Designing a minibinder against PTS mannose transporter subunit IIA

A proline, its nonpolar ring set in a surface helix, is the landmark of this site on the PTS mannose transporter subunit IIA from Amedibacillus dolichus. The binder is a helical protein of 81 residues. Every structure and every effect on binding described here is a computer prediction, not a measurement.

Target sequence: MNKEIVICTHGKFGEELVHSAEMIVGPMKNIKVFSLLPAVDPFTYRSQVEQYISSKPETGFLCMTDLYGGTPSNVLASLIPLGNIHVITGLNLAMLIEVYSQLDYKEIKDLADCALKILKLSGYNVNEELTKMMKKKEG

Starting binder sequence: NEELKEALNRIKDSVKIFLEQVKELPKEERIELLEMAIDAMENFLDYYEEKYEENPDEDTKKIIEFVKKQIEIMKKELEKQ

Predicted complex (target, then binder):
Amino acid sequence: MNKEIVICTHGKFGEELVHSAEMIVGPMKNIKVFSLLPAVDPFTYRSQVEQYISSKPETGFLCMTDLYGGTPSNVLASLIPLGNIHVITGLNLAMLIEVYSQLDYKEIKDLADCALKILKLSGYNVNEELTKMMKKKEG
Amino acid sequence: NEELKEALNRIKDSVKIFLEQVKELPKEERIELLEMAIDAMENFLDYYEEKYEENPDEDTKKIIEFVKKQIEIMKKELEKQ
């Protein structure tokens, strides 16, 4: 099954996140971004996302979005019965890079699980990490 | 043949899981999400019906009939709300 990443976010967050990821890993393929801009009618936004995904029934989509329960999230949730998507929230740079690196090697469900694991593990309190390093050097 | 069977099973399981999950939502959210999902499935059906009109084949016909059944299941669930 061919696999793609779909990113749906409030504003240009998703678009700019992809640009940031490309600074790190080079040009990226098989990613489609749908930005919910302030002036965009929610019905029009829904139609664009729905048409893209429903036109590719033989492609598997990992759908990534920002906030649970927002318009982008609800649009994606409504497409779950099509059977070719998995939807995850909390999109960040680490998740995107990890999912992209594994896109050719994992099933969509496993990619979703992997991304959510990265979401939980990617945050650090840098002050605390530096303090730990200083204590180790003194001991 | 195996690809068709796998595709139909994915749709069936996804509809089943979706219907179980929406029950956990407040009534207004359940109805809205069900209506959106039915609309999406009808667009999915339109895609395959158009494909069948352009190039009739047995696998496409089976997908059409299967998707129609799933839409009926979802509409019945909507009526219960």

The proline is the target's P81. At the start, residues from all three binder helices gather around it, while the second helix also runs past the target's R46, E50 and P57. Substitutions are always in the binder, and each candidate is built on the best design so far, initially this starting sequence.

Candidate 1. The substitutions are F to W at position 44, in the second helix, and M to I at position 74, in the third. F44 rests against the target's S54, P57 and L82, and M74 against P81. What do they do to predicted binding? Result: it becomes weaker. The model cannot place this binder reliably. A larger ring and a shorter, branched side chain could each spoil the fit, and their effects cannot be separated.

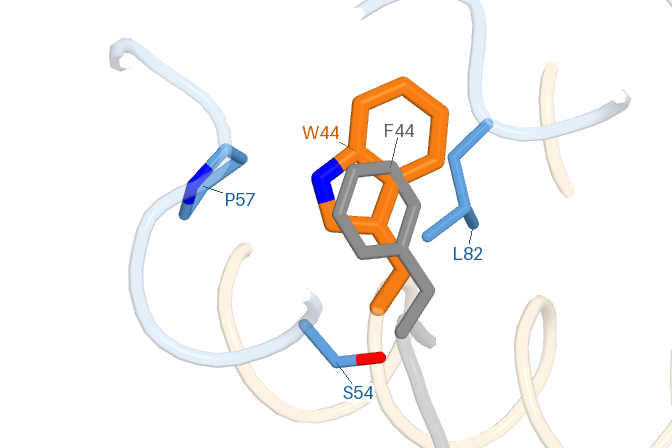
F to W at position 44 beside the target's S54, P57 and L82, with the old side chain gray, the new one orange and target residues blue. Only one of the repeated predictions is pictured each time, with dashes for its possible hydrogen bonds; the discussion ignores those that don't recur across predictions.

Candidate 2. Two second-helix residues change: L to Y at position 33, which touches the target's S78, and M to Q at position 41, which covers P81 and L82. Is predicted binding lost? Result: yes, it declines sharply. No dependable arrangement emerges. Putting a polar amide against nonpolar P81 and L82 is a plausible cost, though the tyrosine may contribute.

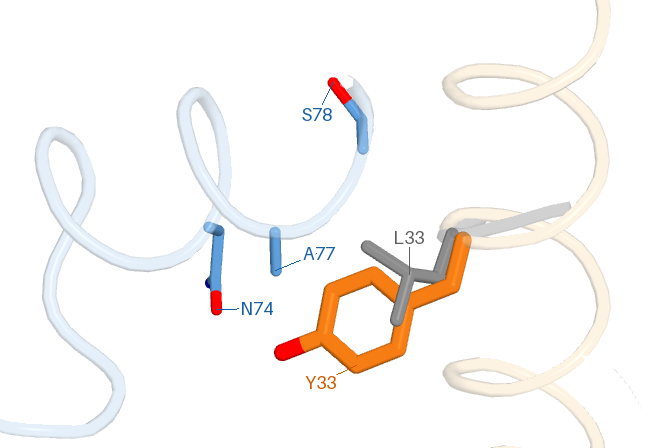
L to Y at position 33, overlaid on the earlier pose near the target's N74, A77 and S78.

Candidate 3. The first helix takes I to M at position 11 and V to I at position 15. I11 grazes the target's P81, L82 and G83, while V15 sits against P81. How does this variant stack up against the best design so far on predicted binding? Result: behind it. Its placement is uncertain. Both substitutions keep nonpolar character, so shape may be the difficulty.

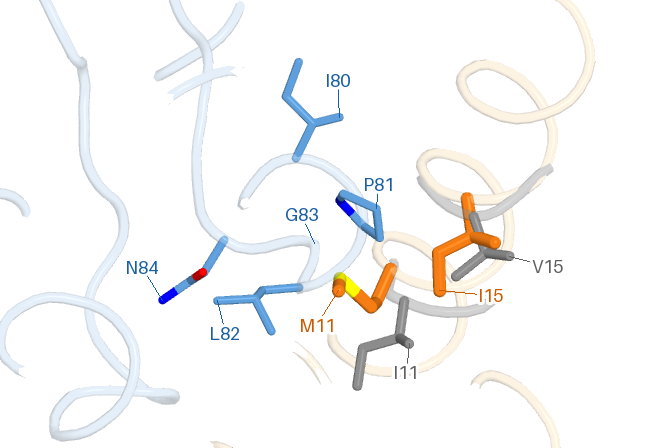
I to M at position 11 and V to I at position 15, overlaid on the earlier pose around the target's P81, L82 and G83.

Candidate 4. The only substitution is K to T at position 51, a second-helix residue that just reaches the target's E58. What is the consequence for predicted binding? Result: it becomes weaker. T51 makes no lasting contact with the target. A long, positive lysine probably offers the glutamate an attraction that a short, neutral threonine cannot.

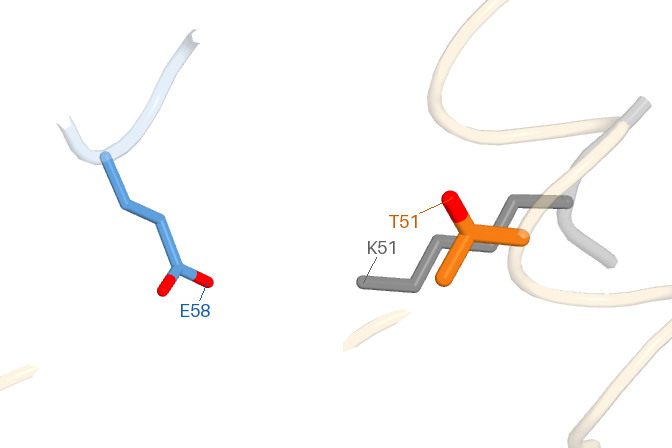
K to T at position 51, shown with the target's E58.

Candidate 5. Here we have R to I at position 10 and N to K at position 43. R10, in the first helix, brushes the target's M1 and G83; N43, in the second, hydrogen bonds to E50. Does predicted binding suffer? Result: yes, heavily. The model finds no convincing complex. Lysine might seem a natural partner for E50, but it may not reproduce the shorter asparagine's bonding geometry, and losing R10 could matter too.

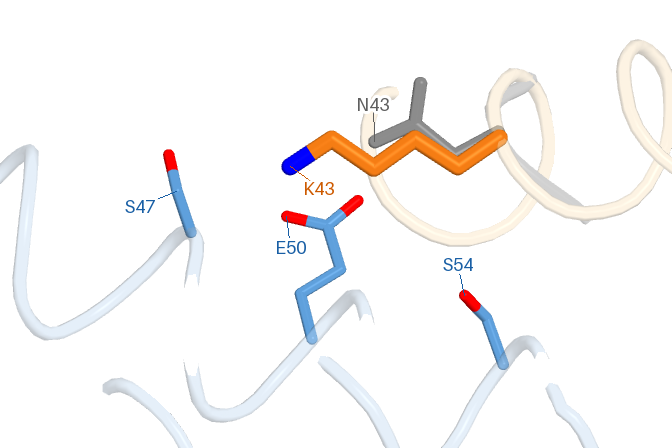
N to K at position 43, overlaid on the earlier pose beside the target's S47, E50 and S54.

Candidate 6. The substitution is A to K at position 40, midway along the second helix. A40 lies against the target's E50, with a hydrogen bond involving the backbone. Where does the variant stand on predicted binding? Result: far behind the best design so far. It cannot be positioned with confidence. The helix probably approaches too closely here to admit a long side chain, even one whose charge complements E50.

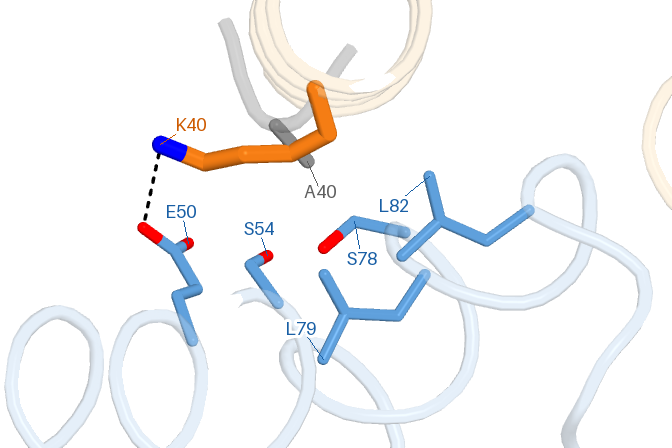
A to K at position 40 among the target's E50, S54, S78, L79 and L82.

Candidate 7. Two neighbors change: N to F at position 43, the partner of the target's E50, and F to L at position 44, which meets S54, P57 and L82. What happens to predicted binding? Result: it weakens. The binder's position becomes doubtful. Phenylalanine cannot supply asparagine's hydrogen bond, which may explain the decline, so leucine's own effect remains unknown.

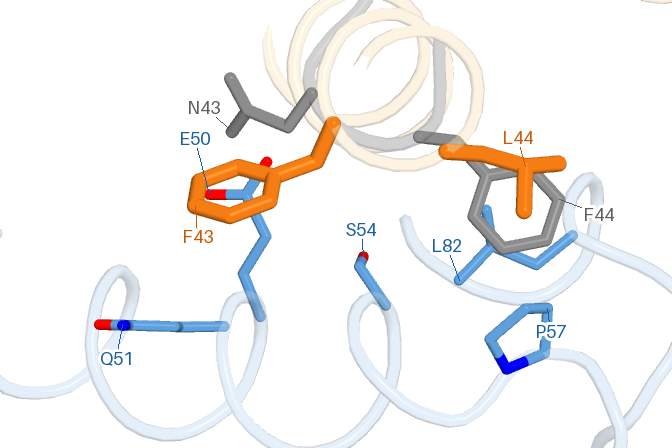
N to F at position 43 and F to L at position 44 near the target's E50, S54, P57 and L82.

Candidate 8. The second helix takes D to S at position 39 and Y to F at position 47. D39 sits near the similarly charged E50 of the target, and Y47 lies on S55 and P57. Is predicted binding lost? Result: yes, it declines. No trustworthy pose appears. Removing a repulsion should help in principle, so the aspartate or the tyrosine hydroxyl may do something the starting contacts do not show.

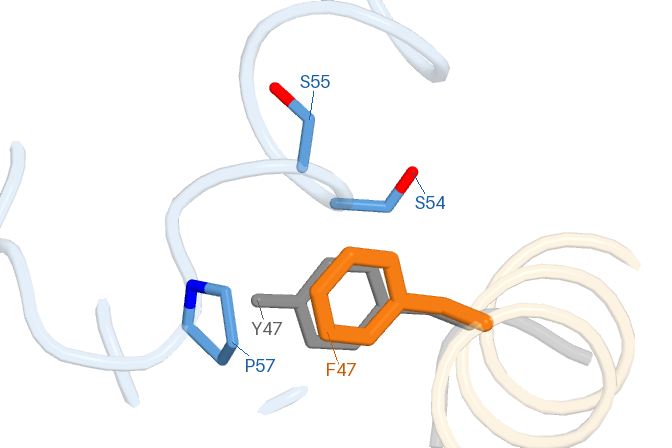
Y to F at position 47, overlaid on the earlier pose by the target's S54, S55 and P57.

Candidate 9. The substitution is F to M at position 44, where the ring touches the target's S54, P57 and L82. How does it compare with the best design so far on predicted binding? Result: far ahead, and M44 is carried forward. The methionine keeps the contacts with P57 and L82 but leaves S54, and the binder's Y47 gains a hydrogen bond to the target's E58. A flexible, unbranched chain may settle here more easily than a ring or branched leucine, although tryptophan and leucine were only tried alongside other changes.

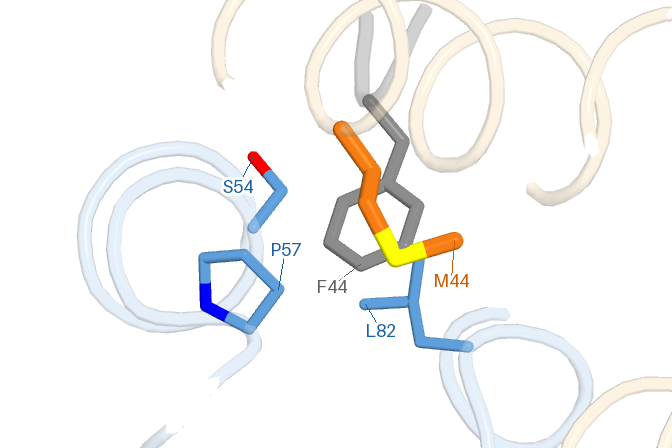
F to M at position 44 with the target's S54, P57 and L82.

Candidate 10. Next is D to Q at position 39. In the best design so far, D39 forms a salt bridge with the target's R46 while remaining near E50. What is the consequence for predicted binding? Result: it becomes much weaker. The model no longer settles on a pose. Neutral glutamine removes both attraction and repulsion, and the attraction to R46 seems to be worth more.

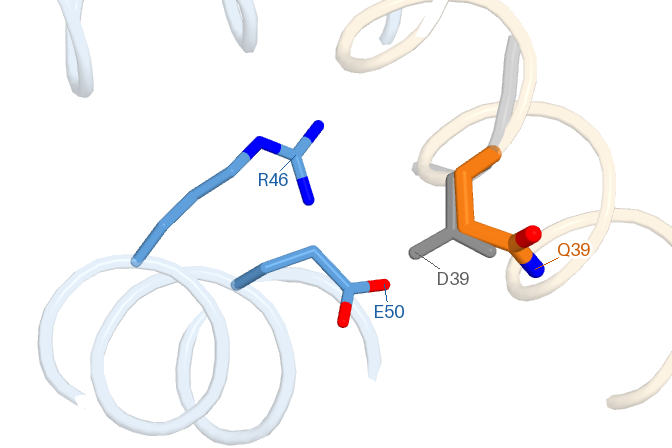
D to Q at position 39 near the target's R46 and E50.

Candidate 11. The substitution is M to E at position 36, a second-helix residue nestled against the target's R46, V75 and S78. Does predicted binding fall? Result: yes, steeply. E36 makes only a backbone hydrogen bond with R46. The binder's A40 loses its bond to E50, and M44 and Y47 leave P57, while the first helix picks up contacts with E58 and L82. Methionine's nonpolar bulk probably holds the helix in place as a charged group cannot.

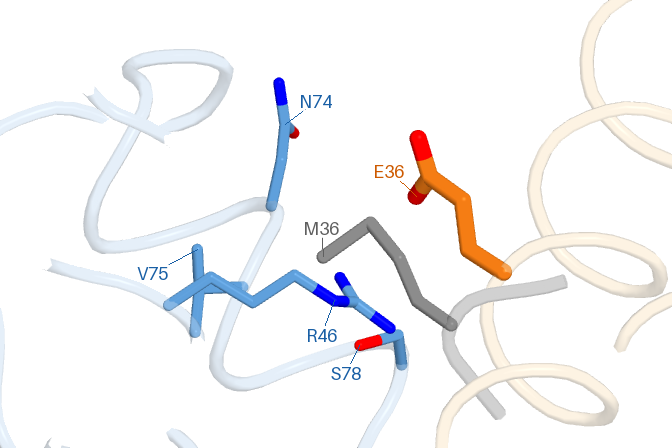
M to E at position 36 beside the target's R46, N74, V75 and S78.

Candidate 12. Consider Y to L at position 47, where the tyrosine lies on the target's P57 and hydrogen bonds to E58. How does the variant stack up on predicted binding? Result: far behind the best design so far. Its placement is unreliable. Leucine has neither a flat ring for the proline nor a hydroxyl for the glutamate, and both may count, as candidate 8 also lacks the hydroxyl.

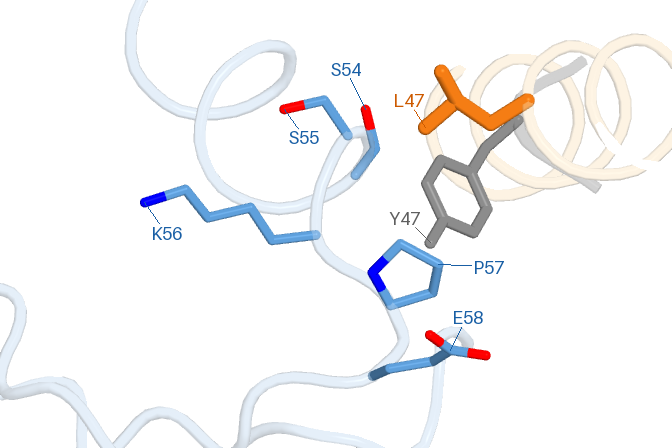
Y to L at position 47, overlaid on the earlier pose along the target's S55, P57 and E58.

Candidate 13. The first helix takes I to V at position 11 and S to W at position 14. I11 skims the target's P81, L82 and G83, and S14 sits against P81. What does this do to predicted binding? Result: it becomes much weaker. No credible complex forms in the model. Crowding of P81 by the large tryptophan is the likelier cause, though the valine is not tested alone.

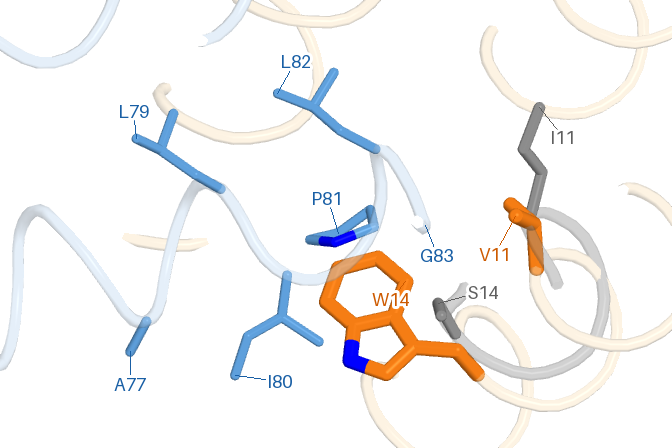
S to W at position 14 and I to V at position 11, overlaid on the earlier pose around the target's I80, P81 and L82.

Candidate 14. The substitutions are L to F at position 33 and Y to F at position 48, toward opposite ends of the second helix. L33 now touches the target's N74 and S78, and Y48 touches P57. Is predicted binding lost? Result: no, it is roughly preserved, but neither substitution is kept. Both phenylalanines retain the old contacts, suggesting that position 33 accepts a ring and position 48 needs no hydroxyl.

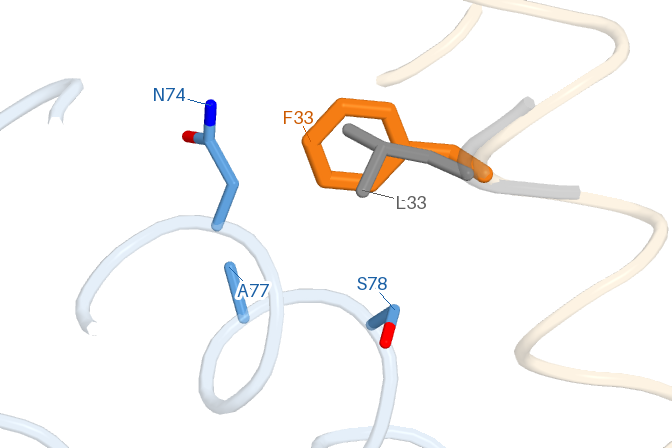
L to F at position 33 with the target's N74, A77 and S78.

Candidate 15. This pairs S to V at position 14, against the target's P81, with Y to H at position 48, against P57. Where does it stand on predicted binding? Result: far behind the best design so far. The pose is left uncertain. Valine may crowd P81, or the smaller, more polar histidine may cover P57 poorly.

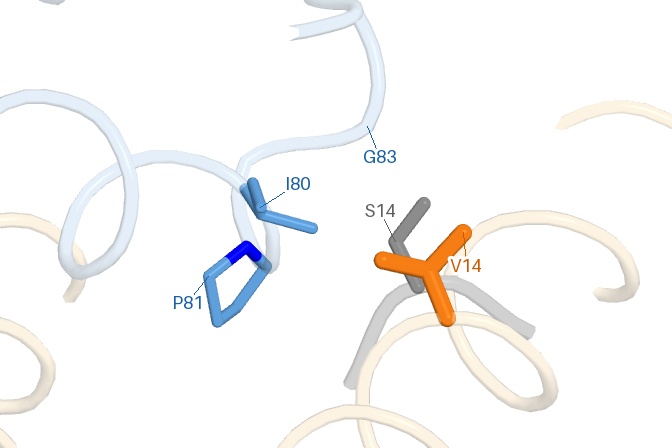
S to V at position 14 beside the target's I80, P81 and G83.

Candidate 16. The substitutions are D to H at position 39 and A to D at position 40. D39 pairs with the target's R46, and A40 fits against E50 and L82. What follows for predicted binding? Result: it becomes much weaker. The binder adopts a different pose, with D40 hydrogen bonding to the target's H10 and T71 and the new H39 making no stable contact. Losing the salt bridge and pushing an acid toward E50 could each disfavor the original site.

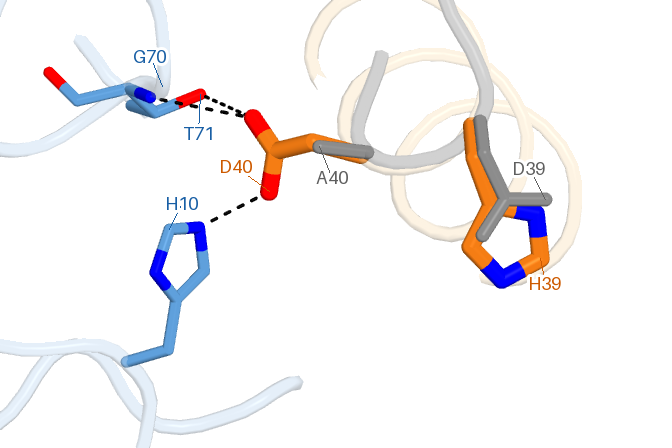
A to D at position 40 and D to H at position 39, with the old binder overlaid on the new pose near the target's H10, G70 and T71.

Candidate 17. The substitutions are S to G at position 14, against the target's P81, and D to E at position 57, in a binder loop with no regular target contact. Is predicted binding lost? Result: no, it is gained, and both are carried forward. G14 only grazes I80 and P81, and E57 still has no steady partner. The binder's F18 gains contact with the target's A77 and S78, and A37 meets S78 as L33 leaves it. Removing a side chain may let the first helix sit closer, consistent with candidates 13 and 15, but the loop substitution could share the credit.

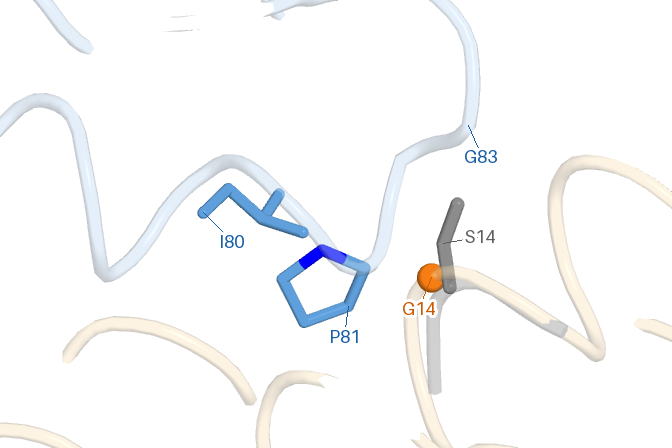
S to G at position 14 with the target's I80, P81 and G83.

Candidate 18. The first helix takes R to L at position 10, which now rests on the target's G83, and V to H at position 15, which rests on P81. How does this compare on predicted binding? Result: far behind the best design so far. The model cannot seat it securely. Histidine may be too large and polar beside P81, or arginine's reach may be missed.

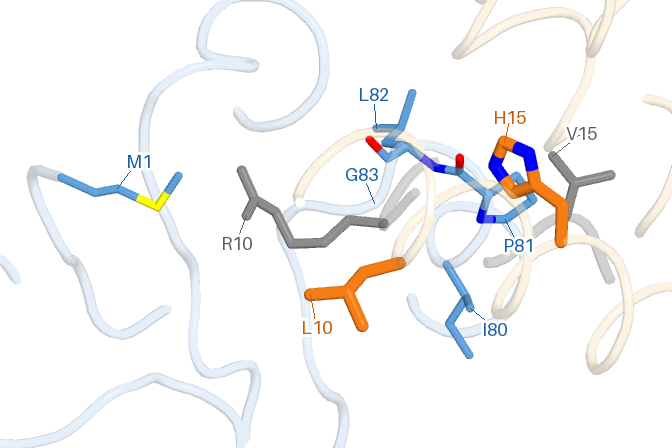
R to L at position 10 and V to H at position 15, overlaid on the earlier pose near the target's M1, P81 and G83.

Candidate 19. The substitutions are Q to G at position 21 and Y to W at position 48. Q21, in the first helix, lightly brushes the target's Y68 and I80, while Y48 lies on P57. What is the consequence for predicted binding? Result: it becomes stronger, and both are kept. G21 has no persistent target contact, while W48 spans P57 and E58. The broader ring plausibly covers more of this loop, though removing the glutamine may also help.

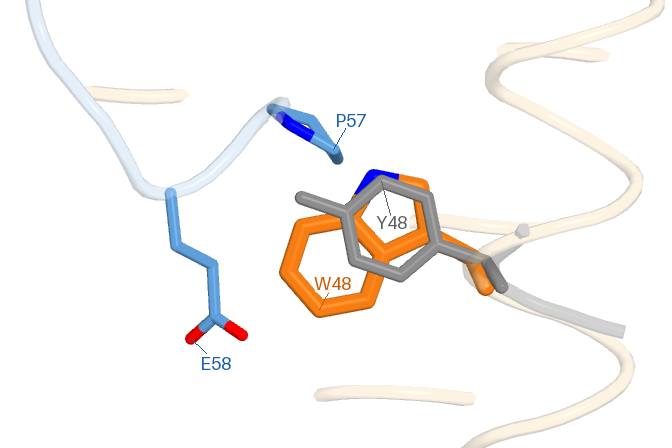
Y to W at position 48 against the target's P57 and E58.

Candidate 19 is the best design overall, with a confidently modelled interface and predicted binding far ahead of the start. It carries G14, G21, M44, W48 and E57.

Final binder sequence: NEELKEALNRIKDGVKIFLEGVKELPKEERIELLEMAIDAMENMLDYWEEKYEENPEEDTKKIIEFVKKQIEIMKKELEKQ

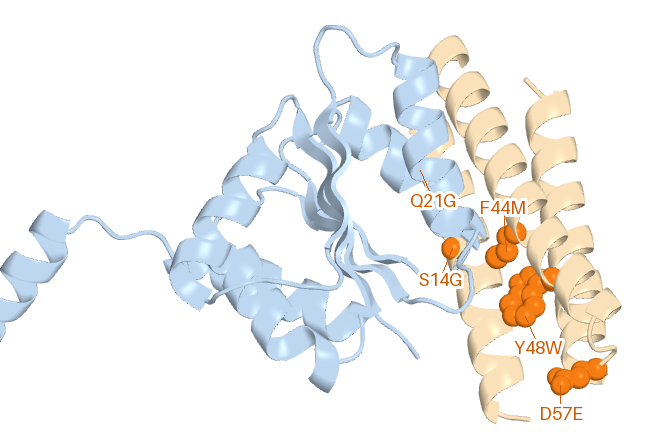
The whole final complex, with the target pale blue, the binder pale orange and the side chains that differ from the start as orange spheres.

What does this target want? The predictions favor nonpolar cover for its P81 and L82, supplied by the binder's V15, F18, M41 and M74, with minimal bulk at position 14. Along the second helix they favor methionine at position 36 against the target's V75, a small alanine at position 40, and a flexible methionine at position 44 between the target's P57 and L82, the clearest single gain.

Around that core, they favor the binder's D39 near the target's R46, which E32 pairs with in the final model, and N43 bonding to the target's E50. The target's P57 and E58 are best served by tyrosine at position 47, a broad aromatic ring at position 48 and lysine at position 51, which ends up in a salt bridge with E58. The predictions disfavor charge at positions 36 and 40, loss of the acid at position 39, and leucine at position 47. On the less certain evidence of paired substitutions, they also disfavor replacing R10, enlarging positions 14 and 15, or putting a polar residue at position 41.